# Lecture Notes: An Antibody Fv on 6,7-Dimethyl-8-ribityllumazine Synthase

The target is 6,7-dimethyl-8-ribityllumazine synthase from Akkermansiaceae, an enzyme of riboflavin biosynthesis. The surface the binder covers is mostly helical. One stretch, Asp19 to Ile31, mixes acidic residues (Glu23, Glu28, Asp30) with polar Asn24 and Gln27 and greasy Ile26 and Ile31. A second, Glu113 to Ile121, offers Lys114 and Phe117, and leads into a short loop, Gly122 to Ala124.

Target sequence: MSSARITIVASRYNEQYTDALIENCIQELDIIMPGTRIEIVRVPGAYEVPVAVKRSIVLADKQPRVVIALGVIIKGSTDHADLIGASVTHSLQQIALDTLVPVIHEVILVNDEKQAFARCIGSALNRGREAARAATAMLELIEQPK

The binder is an antibody Fv with a heavy chain (HC) and a light chain (LC). Its residues carry those labels, and residues without one belong to the target. Numbering runs sequentially along each chain as shown.

Starting design: VH: QVQLVQSGAEVKKPGSSVKVSCKASGYDILLAFTHWVRQAPGQGLEWIGYIDALAGVTEYNQKFKDKATITADESTNTAYMELSSLRSEDTAVYYCARQVLMALYWGQGTLVTVSS VL: DIQMTQSPSTLSASVGDRVTITCSASSSVYSVHWYQQKPGKAPKLLIYTTDKLESGVPARFSGSGSGTEFTLTISSLQPDDFATYYCHQSRIGPSTFGQGTKVEVK

Computed backbone of the complex, before any changes:
Amino acid sequence: MSSARITIVASRYNEQYTDALIENCIQELDIIMPGTRIEIVRVPGAYEVPVAVKRSIVLADKQPRVVIALGVIIKGSTDHADLIGASVTHSLQQIALDTLVPVIHEVILVNDEKQAFARCIGSALNRGREAARAATAMLELIEQPK
Amino acid sequence: QVQLVQSGAEVKKPGSSVKVSCKASGYDILLAFTHWVRQAPGQGLEWIGYIDALAGVTEYNQKFKDKATITADESTNTAYMELSSLRSEDTAVYYCARQVLMALYWGQGTLVTVSS
Amino acid sequence: DIQMTQSPSTLSASVGDRVTITCSASSSVYSVHWYQQKPGKAPKLLIYTTDKLESGVPARFSGSGSGTEFTLTISSLQPDDFATYYCHQSRIGPSTFGQGTKVEVK
Repeated sequence: MSSARITIVASRYNEQYTDALIENCIQELDIIMPGTRIEIVRVPGAYEVPVAVKRSIVLADKQPRVVIALGVIIKGSTDHADLIGASVTHSLQQIALDTLVPVIHEVILVNDEKQAFARCIGSALNRGREAARAATAMLELIEQPK
Repeated sequence: QVQLVQSGAEVKKPGSSVKVSCKASGYDILLAFTHWVRQAPGQGLEWIGYIDALAGVTEYNQKFKDKATITADESTNTAYMELSSLRSEDTAVYYCARQVLMALYWGQGTLVTVSS
Repeated sequence: DIQMTQSPSTLSASVGDRVTITCSASSSVYSVHWYQQKPGKAPKLLIYTTDKLESGVPARFSGSGSGTEFTLTISSLQPDDFATYYCHQSRIGPSTFGQGTKVEVK
């Protein structure tokens, strides 16, 4: 059981999918760890997620035990989505290593709206629910003695 | 234009079954959950269940688990709900609805009347 | 399952009145949605995700709340607003609706 504090940092771009990621993540957390304190921080796009994650850890009055980063990048005909995806992935891992606060990375890169639906809204491959499960596993790990 | 059009009113005898259709236009039924909700005469709204047609997953209100069967046909862009073992208490307007951002956009409703 | 309880069940009001309808959840929910239904018609979405106004819905409608307590407000009731209103939660367990609030002519 946990009275842990979890911060969700989520982009707004592709809002129908990012809102669904948040909703599924919260629903799964409520099932697995009822009573967990959840704070939600919204940012414009995926590129802005890492700075908000770092601010949520470093500048918070009470540091979160785990941060969950959510976002949706739908790949277009250019390499812009890939560049943002790579930058976010590297930055989020570096923040977690620098602060020793687990950062669950579900800023997803998908090829089209069918993949976005399956990952964000659908019931079988939902990355929001997976993010909640990963956060719980990491919380259990970091709260062990030693 | 996004629209849900349901099949016409039905009058059924107790013990029989009925299958209500819900044809979607303006969007792909695979890319939205389709919900079914009933409203008995003079009563409020009661959720029956939904289908995630892309994943082939259904979820039901426990009350309707043995009463309702929800399906979808991608080739006709149509969802269906079948009600079995009809009783007079099943007399109601049955709505289909598509989900967007967890909210519902409704079809026109289908009146199912169960009487002898 | 989450129970959604609306208050009042029936509300008598005059054109121009400020109308407030309350929806209470049996456990904390993330948000609710509000629908308007007129006799013989399907429900119509008014407010989604607690406070977001659906396209084409007049600005006199608004929503607010969090946790277990949510409200729908009509700032100045119009003749077209006499109807039944439902709140709806869809994020925890089975989707559930409030029992409805009928707004009728005083």

At the start, HC Leu31 and HC Leu54 lie against Lys114 and Phe117, HC Phe33 covers Phe117, Ile121 and Gly122, and HC Asp52 hydrogen-bonds to Ser123. HC Met102 sits on Glu23, and LC Tyr30 on Glu23, Ile26 and Ile40. Structures and binding changes here are both outputs of computation; nothing was measured in a laboratory.

Each round mutates the running best, meaning the best design so far.

1. The first round combines serine in place of HC Ala32, phenylalanine in place of HC Met102 and arginine in place of LC Ser31. HC Ala32 (CDR-H1) only grazes Phe117, HC Met102 (CDR-H3) rests on Glu23, and LC Ser31 (CDR-L1) has no steady contact. The combination is predicted to be beneficial and becomes the running best. HC Phe102 now reaches Asn24 and Gln27 as well as Glu23, and LC Arg31 forms a salt bridge with Glu23. A positive charge facing an acidic residue probably helps, though the round cannot divide the credit.

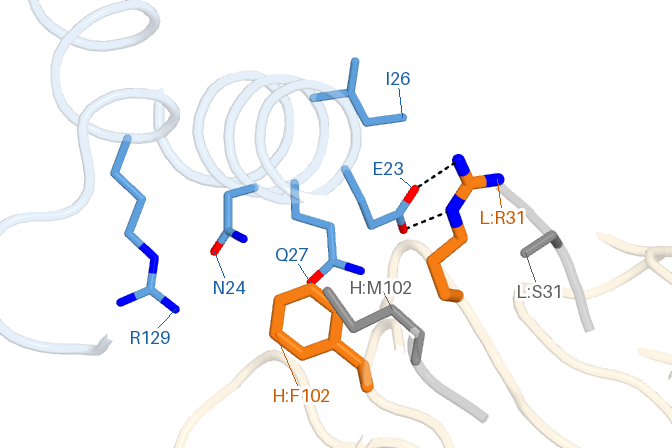
Phenylalanine in place of HC Met102 and arginine in place of LC Ser31, with the old side chains gray, the new ones orange and target residues Glu23, Asn24, Ile26, Gln27 and Arg129 blue. The close-ups each come from a single predicted structure, whose polar contacts are dashed; the discussion ignores those that don't recur across predictions.

2. Three CDR-H1 mutations come next: methionine in place of HC Leu30, tryptophan in place of HC Leu31 and tryptophan in place of HC Phe33. HC Leu30 lightly meets Lys114 and Phe117, HC Leu31 lies firmly on both, and HC Phe33 covers Phe117, Gly122 and Ser123. Together they are predicted to impair binding severely, so the running best stands. The model finds no reliable placement, leaving no contacts to compare. Two bulky tryptophans may simply be too large for this patch.

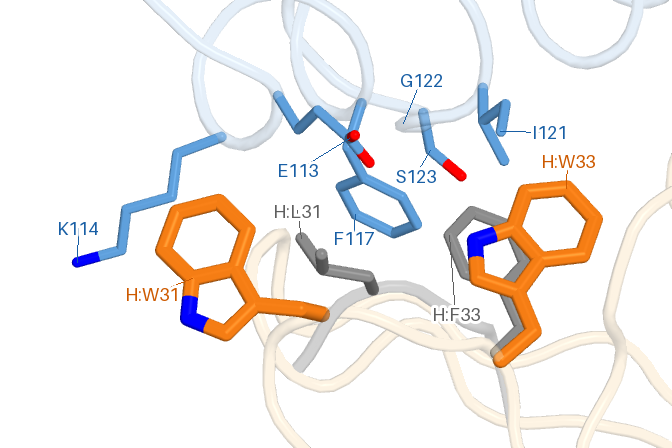
Tryptophan in place of HC Phe33 and HC Leu31, near target residues Glu113, Lys114, Phe117, Ile121, Gly122 and Ser123.

3. This round pairs leucine in place of HC Phe33, which covers Phe117, Gly122 and Ser123, with isoleucine in place of HC Val57 (CDR-H2), which lightly meets Ser123. The pair is predicted to improve binding, and both mutations are carried forward. HC Leu33 touches Phe117 and Ile121 only lightly, while HC Ile57 settles against Ala124. The longer aliphatic side chain at HC 57 plausibly contributes; the thinner contact at HC 33 does not itself explain a gain.

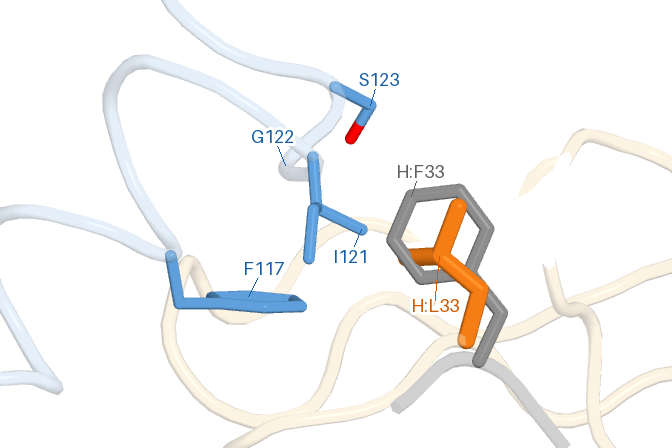
Leucine in place of HC Phe33, near target residues Phe117, Ile121, Gly122 and Ser123.

4. Now aspartate replaces HC Leu31, tryptophan replaces HC Phe102 and isoleucine replaces LC Arg91 (CDR-L3). The old residues cover, in turn, Lys114 and Phe117; Glu23, Asn24 and Gln27; and Asp30 with Ile31, where LC Arg91 also makes a salt bridge and a hydrogen bond to Asp30. The set is predicted to be strongly deleterious, and the running best is unchanged. Again no dependable pose emerges. Uncharged isoleucine cannot pair with Asp30, which is likely part of the loss.

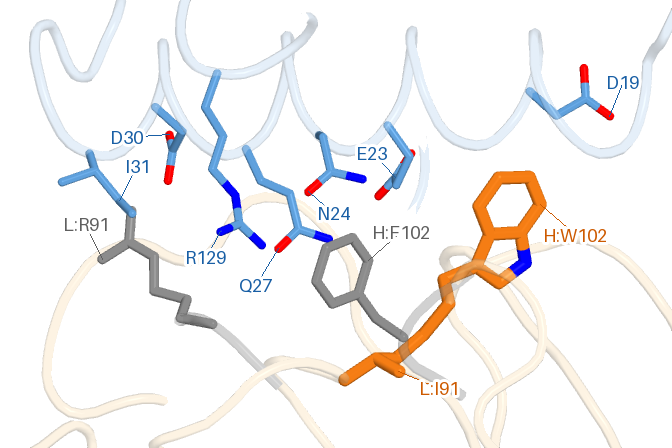
Tryptophan in place of HC Phe102 and isoleucine in place of LC Arg91, laid onto the earlier design's pose, near target residues Asp19, Glu23, Asn24, Gln27, Asp30, Ile31 and Arg129.

5. Phenylalanine in place of HC Leu31 joins methionine in place of HC Phe102. HC Leu31 rests on Lys114 and Phe117; HC Phe102 spans Glu23, Asn24 and Gln27. The pair is predicted to be deleterious, and the running best stays. HC Phe31 keeps Lys114 but leaves Phe117, and HC Met102 holds only Glu23. Both positions cover less of the target, which may account for the drop, although the whole pose also shifts.

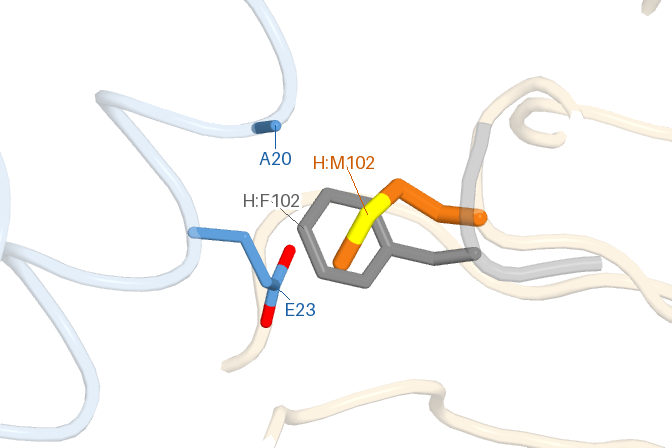
Methionine in place of HC Phe102, with the old binder laid onto the new pose, near target residues Ala20 and Glu23.

6. Here histidine takes the place of HC Phe102, which spans Glu23, Asn24 and Gln27, and alanine takes the place of LC Arg31, which pairs with Glu23. Binding is predicted to be severely impaired, so neither mutation is kept. HC His102 contacts Ala20 and Glu23, losing Asn24 and Gln27, while LC Ala31 has no steady contact. Losing the charge pairing with Glu23 is a probable cost.

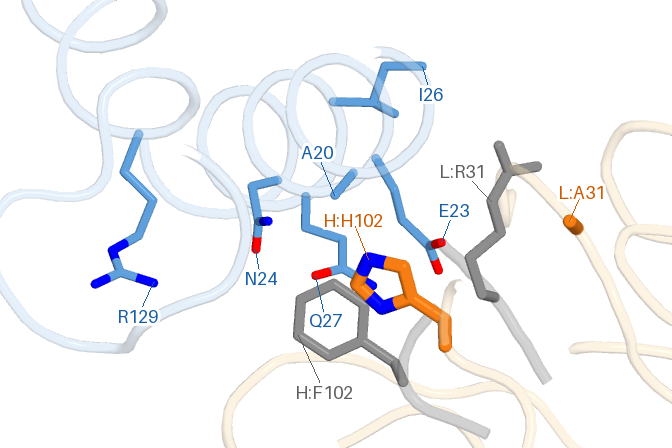
Histidine in place of HC Phe102 and alanine in place of LC Arg31, near target residues Ala20, Glu23, Asn24, Ile26, Gln27 and Arg129.

7. Histidine in place of HC Phe102 returns, now with glutamine in place of LC Arg31 and lysine in place of LC Arg91. The two arginines hold salt bridges with Glu23 and Asp30 respectively. The trio is predicted to be strongly deleterious, and the running best remains. LC Gln31 only skims Glu23, and LC Lys91 lies on Gln27 without reaching Asp30, in a shifted pose. Positive charge alone, it seems, does not make lysine a substitute for arginine at LC 91.

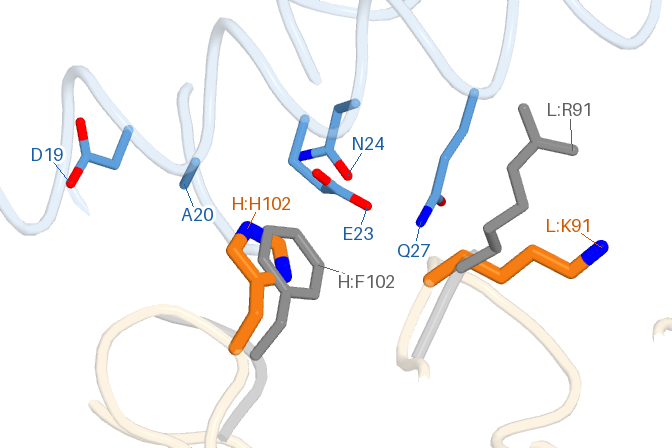
Histidine in place of HC Phe102 and lysine in place of LC Arg91, with the old binder laid onto the new pose, near target residues Asp19, Ala20, Glu23, Asn24 and Gln27.

8. Glutamine replaces HC Leu30, which lightly meets Lys114 and Phe117, and arginine replaces LC Ser28 (CDR-L1), which has no steady contact. The prediction is deleterious, and the running best holds. HC Gln30 gains a hydrogen bond to Lys114, and LC Arg28 skims Asp30 and Ile38. In the shifted pose, however, HC Leu31 comes away from Phe117, a loss of nonpolar contact that the new polar one may not repay.

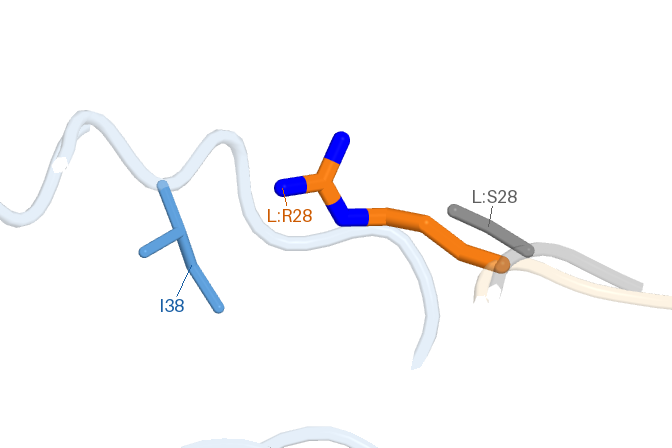
Arginine in place of LC Ser28, with the old binder laid onto the new pose, near target residue Ile38.

9. Isoleucine in place of HC Leu33, a light neighbor of Phe117 and Ile121, is combined with phenylalanine in place of LC Ile92 (CDR-L3), which just meets Ile31. The pair is predicted to be beneficial and becomes the running best. HC Ile33 still makes only light contact. LC Phe92 spreads across Asn24, Gln27, Glu28, Ile31 and Arg129, and the larger aromatic side chain is the likelier source of the gain, though neither mutation is tested alone.

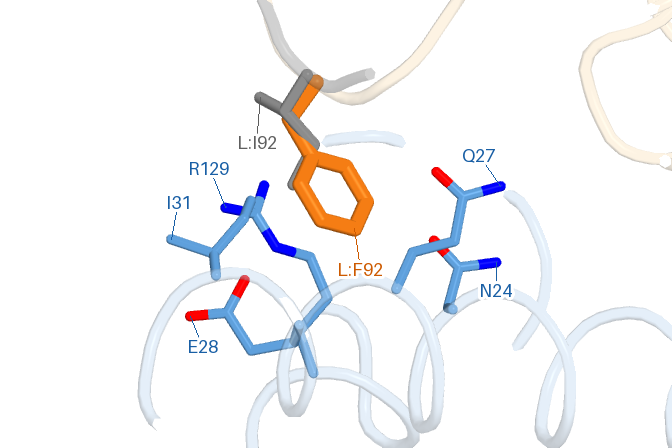
Phenylalanine in place of LC Ile92, near target residues Asn24, Gln27, Glu28, Ile31 and Arg129.

10. Arginine now replaces HC Ser32, which grazes Phe117, while threonine replaces LC Arg31, which pairs with Glu23. Together they are predicted to impair binding severely, and the running best is kept. HC Arg32 makes only light contact with Gln16 and Phe117. LC Thr31 does hydrogen-bond to Glu23, but a neutral side chain cannot restore the salt bridge, a plausible reason for part of the loss.

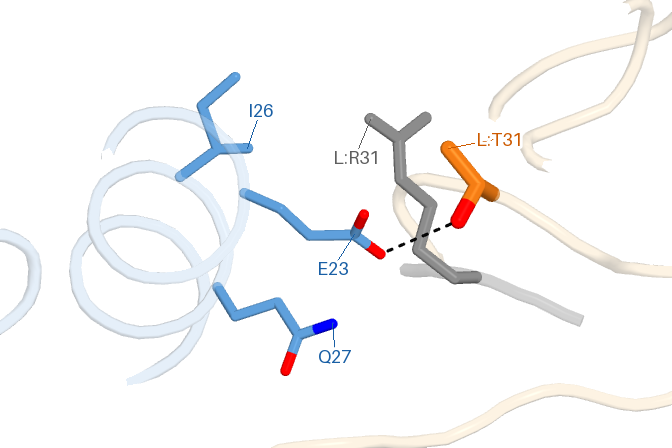
Threonine in place of LC Arg31, near target residues Glu23, Ile26 and Gln27.

11. Both light-chain arginines change: histidine in place of LC Arg31 and threonine in place of LC Arg91. The first pairs with Glu23; the second pairs with Asp30, lies on Ile31 and hydrogen-bonds to the backbone of Gln27. The double mutation is predicted to be strongly deleterious and is dropped. The replacements merely skim Glu23 and Gln27. With both salt bridges gone, weaker charge complementarity is the probable cause.

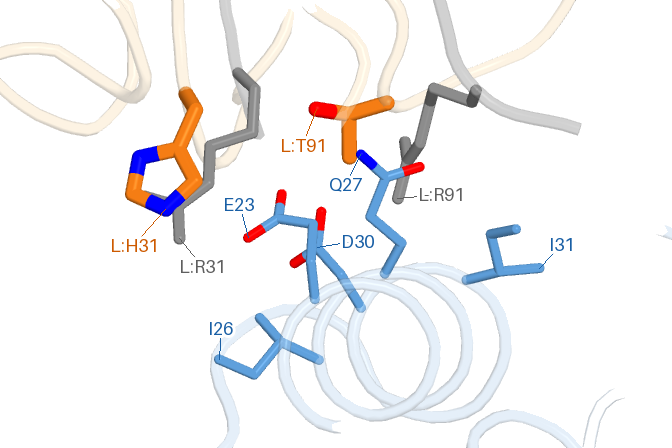
Threonine in place of LC Arg91 and histidine in place of LC Arg31, near target residues Glu23, Ile26, Gln27, Asp30 and Ile31.

12. Serine in place of LC Thr49 (CDR-L2) accompanies aspartate in place of LC Ser90 (CDR-L3). The old residues make light contact with Glu23 and Gln27. Binding is predicted to be severely impaired, leaving the running best as it was. LC Asp90 gains a hydrogen bond from its backbone to Gln27, yet LC Arg91 loses its own to the Gln27 backbone. An added negative charge probably suits this acidic surface poorly.

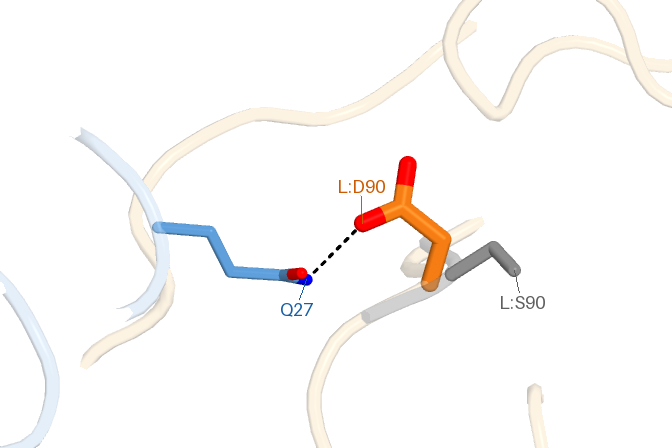
Aspartate in place of LC Ser90, near target residue Gln27.

13. Glycine replaces LC Arg31, tyrosine replaces LC Thr49 and leucine replaces LC Phe92. These positions respectively pair with Glu23, graze Glu23, and span the patch from Asn24 to Arg129. The trio is predicted to be strongly deleterious, so the running best stands. LC Gly31 touches nothing steadily, and LC Leu92 meets only Ser123. LC Tyr49 does gain packing and a hydrogen bond at Glu23, which evidently does not offset the likely cost of the lost contacts.

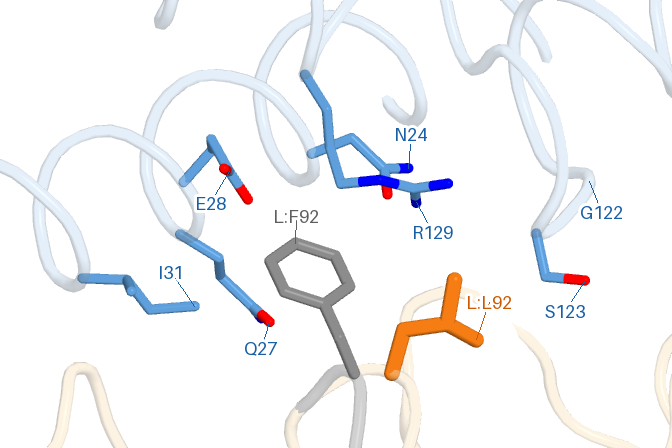
Leucine in place of LC Phe92, near target residues Asn24, Gln27, Glu28, Ile31, Gly122, Ser123 and Arg129.

14. Leucine in place of HC Asp52 (CDR-H2) is paired with histidine in place of LC Tyr30 (CDR-L1). HC Asp52 hydrogen-bonds to Ser123, including its backbone, and LC Tyr30 lies on Ile26 and Asp30. The pair is predicted to impair binding severely, and neither mutation is retained. No trustworthy pose results. Leucine's nonpolar side chain cannot make the hydrogen bonds to Ser123, which may be part of the problem.

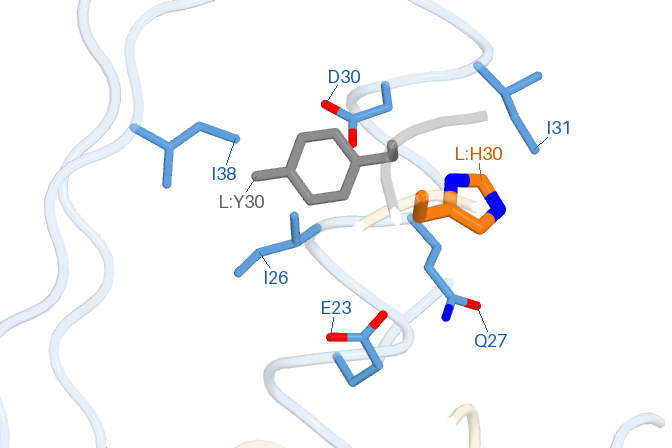
Histidine in place of LC Tyr30, near target residues Glu23, Ile26, Gln27, Asp30, Ile31 and Ile38.

15. Serine takes the place of HC Phe102, which spans Glu23, Asn24 and Gln27, and tyrosine takes the place of LC Thr49, which grazes Glu23. The pair is predicted to be deleterious, and the running best is unchanged. HC Ser102 and LC Tyr49 both hydrogen-bond to Glu23, but LC Arg31 loses its contact there. Serine is also probably too small to cover Asn24 and Gln27.

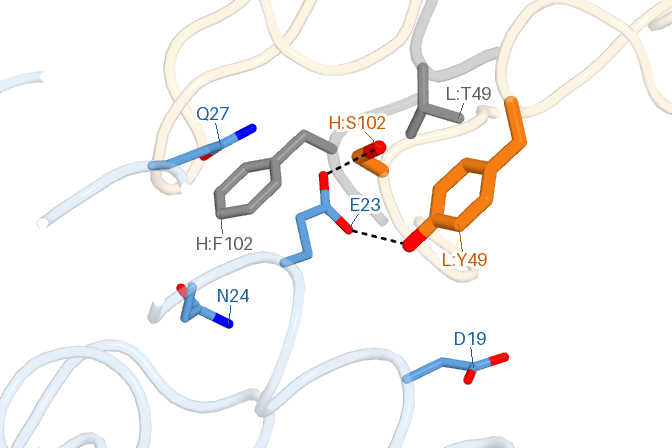
Serine in place of HC Phe102 and tyrosine in place of LC Thr49, near target residues Asp19, Glu23, Asn24 and Gln27.

The overall best is the design from round 9, predicted to bind far better than the start. It differs by HC Ser32, HC Ile33, HC Ile57, HC Phe102, LC Arg31 and LC Phe92.

Final design: VH: QVQLVQSGAEVKKPGSSVKVSCKASGYDILLSITHWVRQAPGQGLEWIGYIDALAGITEYNQKFKDKATITADESTNTAYMELSSLRSEDTAVYYCARQVLFALYWGQGTLVTVSS VL: DIQMTQSPSTLSASVGDRVTITCSASSSVYRVHWYQQKPGKAPKLLIYTTDKLESGVPARFSGSGSGTEFTLTISSLQPDDFATYYCHQSRFGPSTFGQGTKVEVK

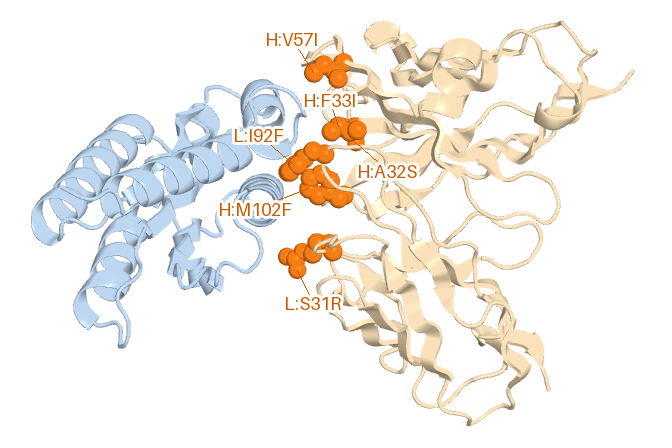
The whole final complex, with the target pale blue, the binder pale orange and the side chains that differ from the start as orange spheres.

**What this target wants from a binder**

Every round changes at least two residues, so these lessons are what the predictions favor, not isolated effects. On the acidic helix, they favor arginine at LC 31 and LC 91, facing Glu23 and Asp30; every replacement of either falls in a losing round, including lysine at LC 91. They favor phenylalanine at HC 102 and LC 92, where a broad aromatic side chain covers Asn24, Gln27 and their neighbors. Smaller or polar replacements at HC 102 fare worse, as does a round with tryptophan there.

On the other helix and its loop, leucine at HC 31 suits Lys114 and Phe117, while isoleucine at HC 57 suits Ala124. HC 33 appears to accept a modest aliphatic side chain. Keeping HC Asp52 for Ser123 and LC Tyr30 for Ile26 and Asp30 looks prudent, though each is changed only once, and in the same round.

Avoid crowding CDR-H1 with tryptophan, adding negative charge near the acidic helix, or trading broad contact for a single hydrogen bond. Tyrosine at LC 49 shows why: it gains contact with Glu23 twice, and both rounds are still predicted to lose.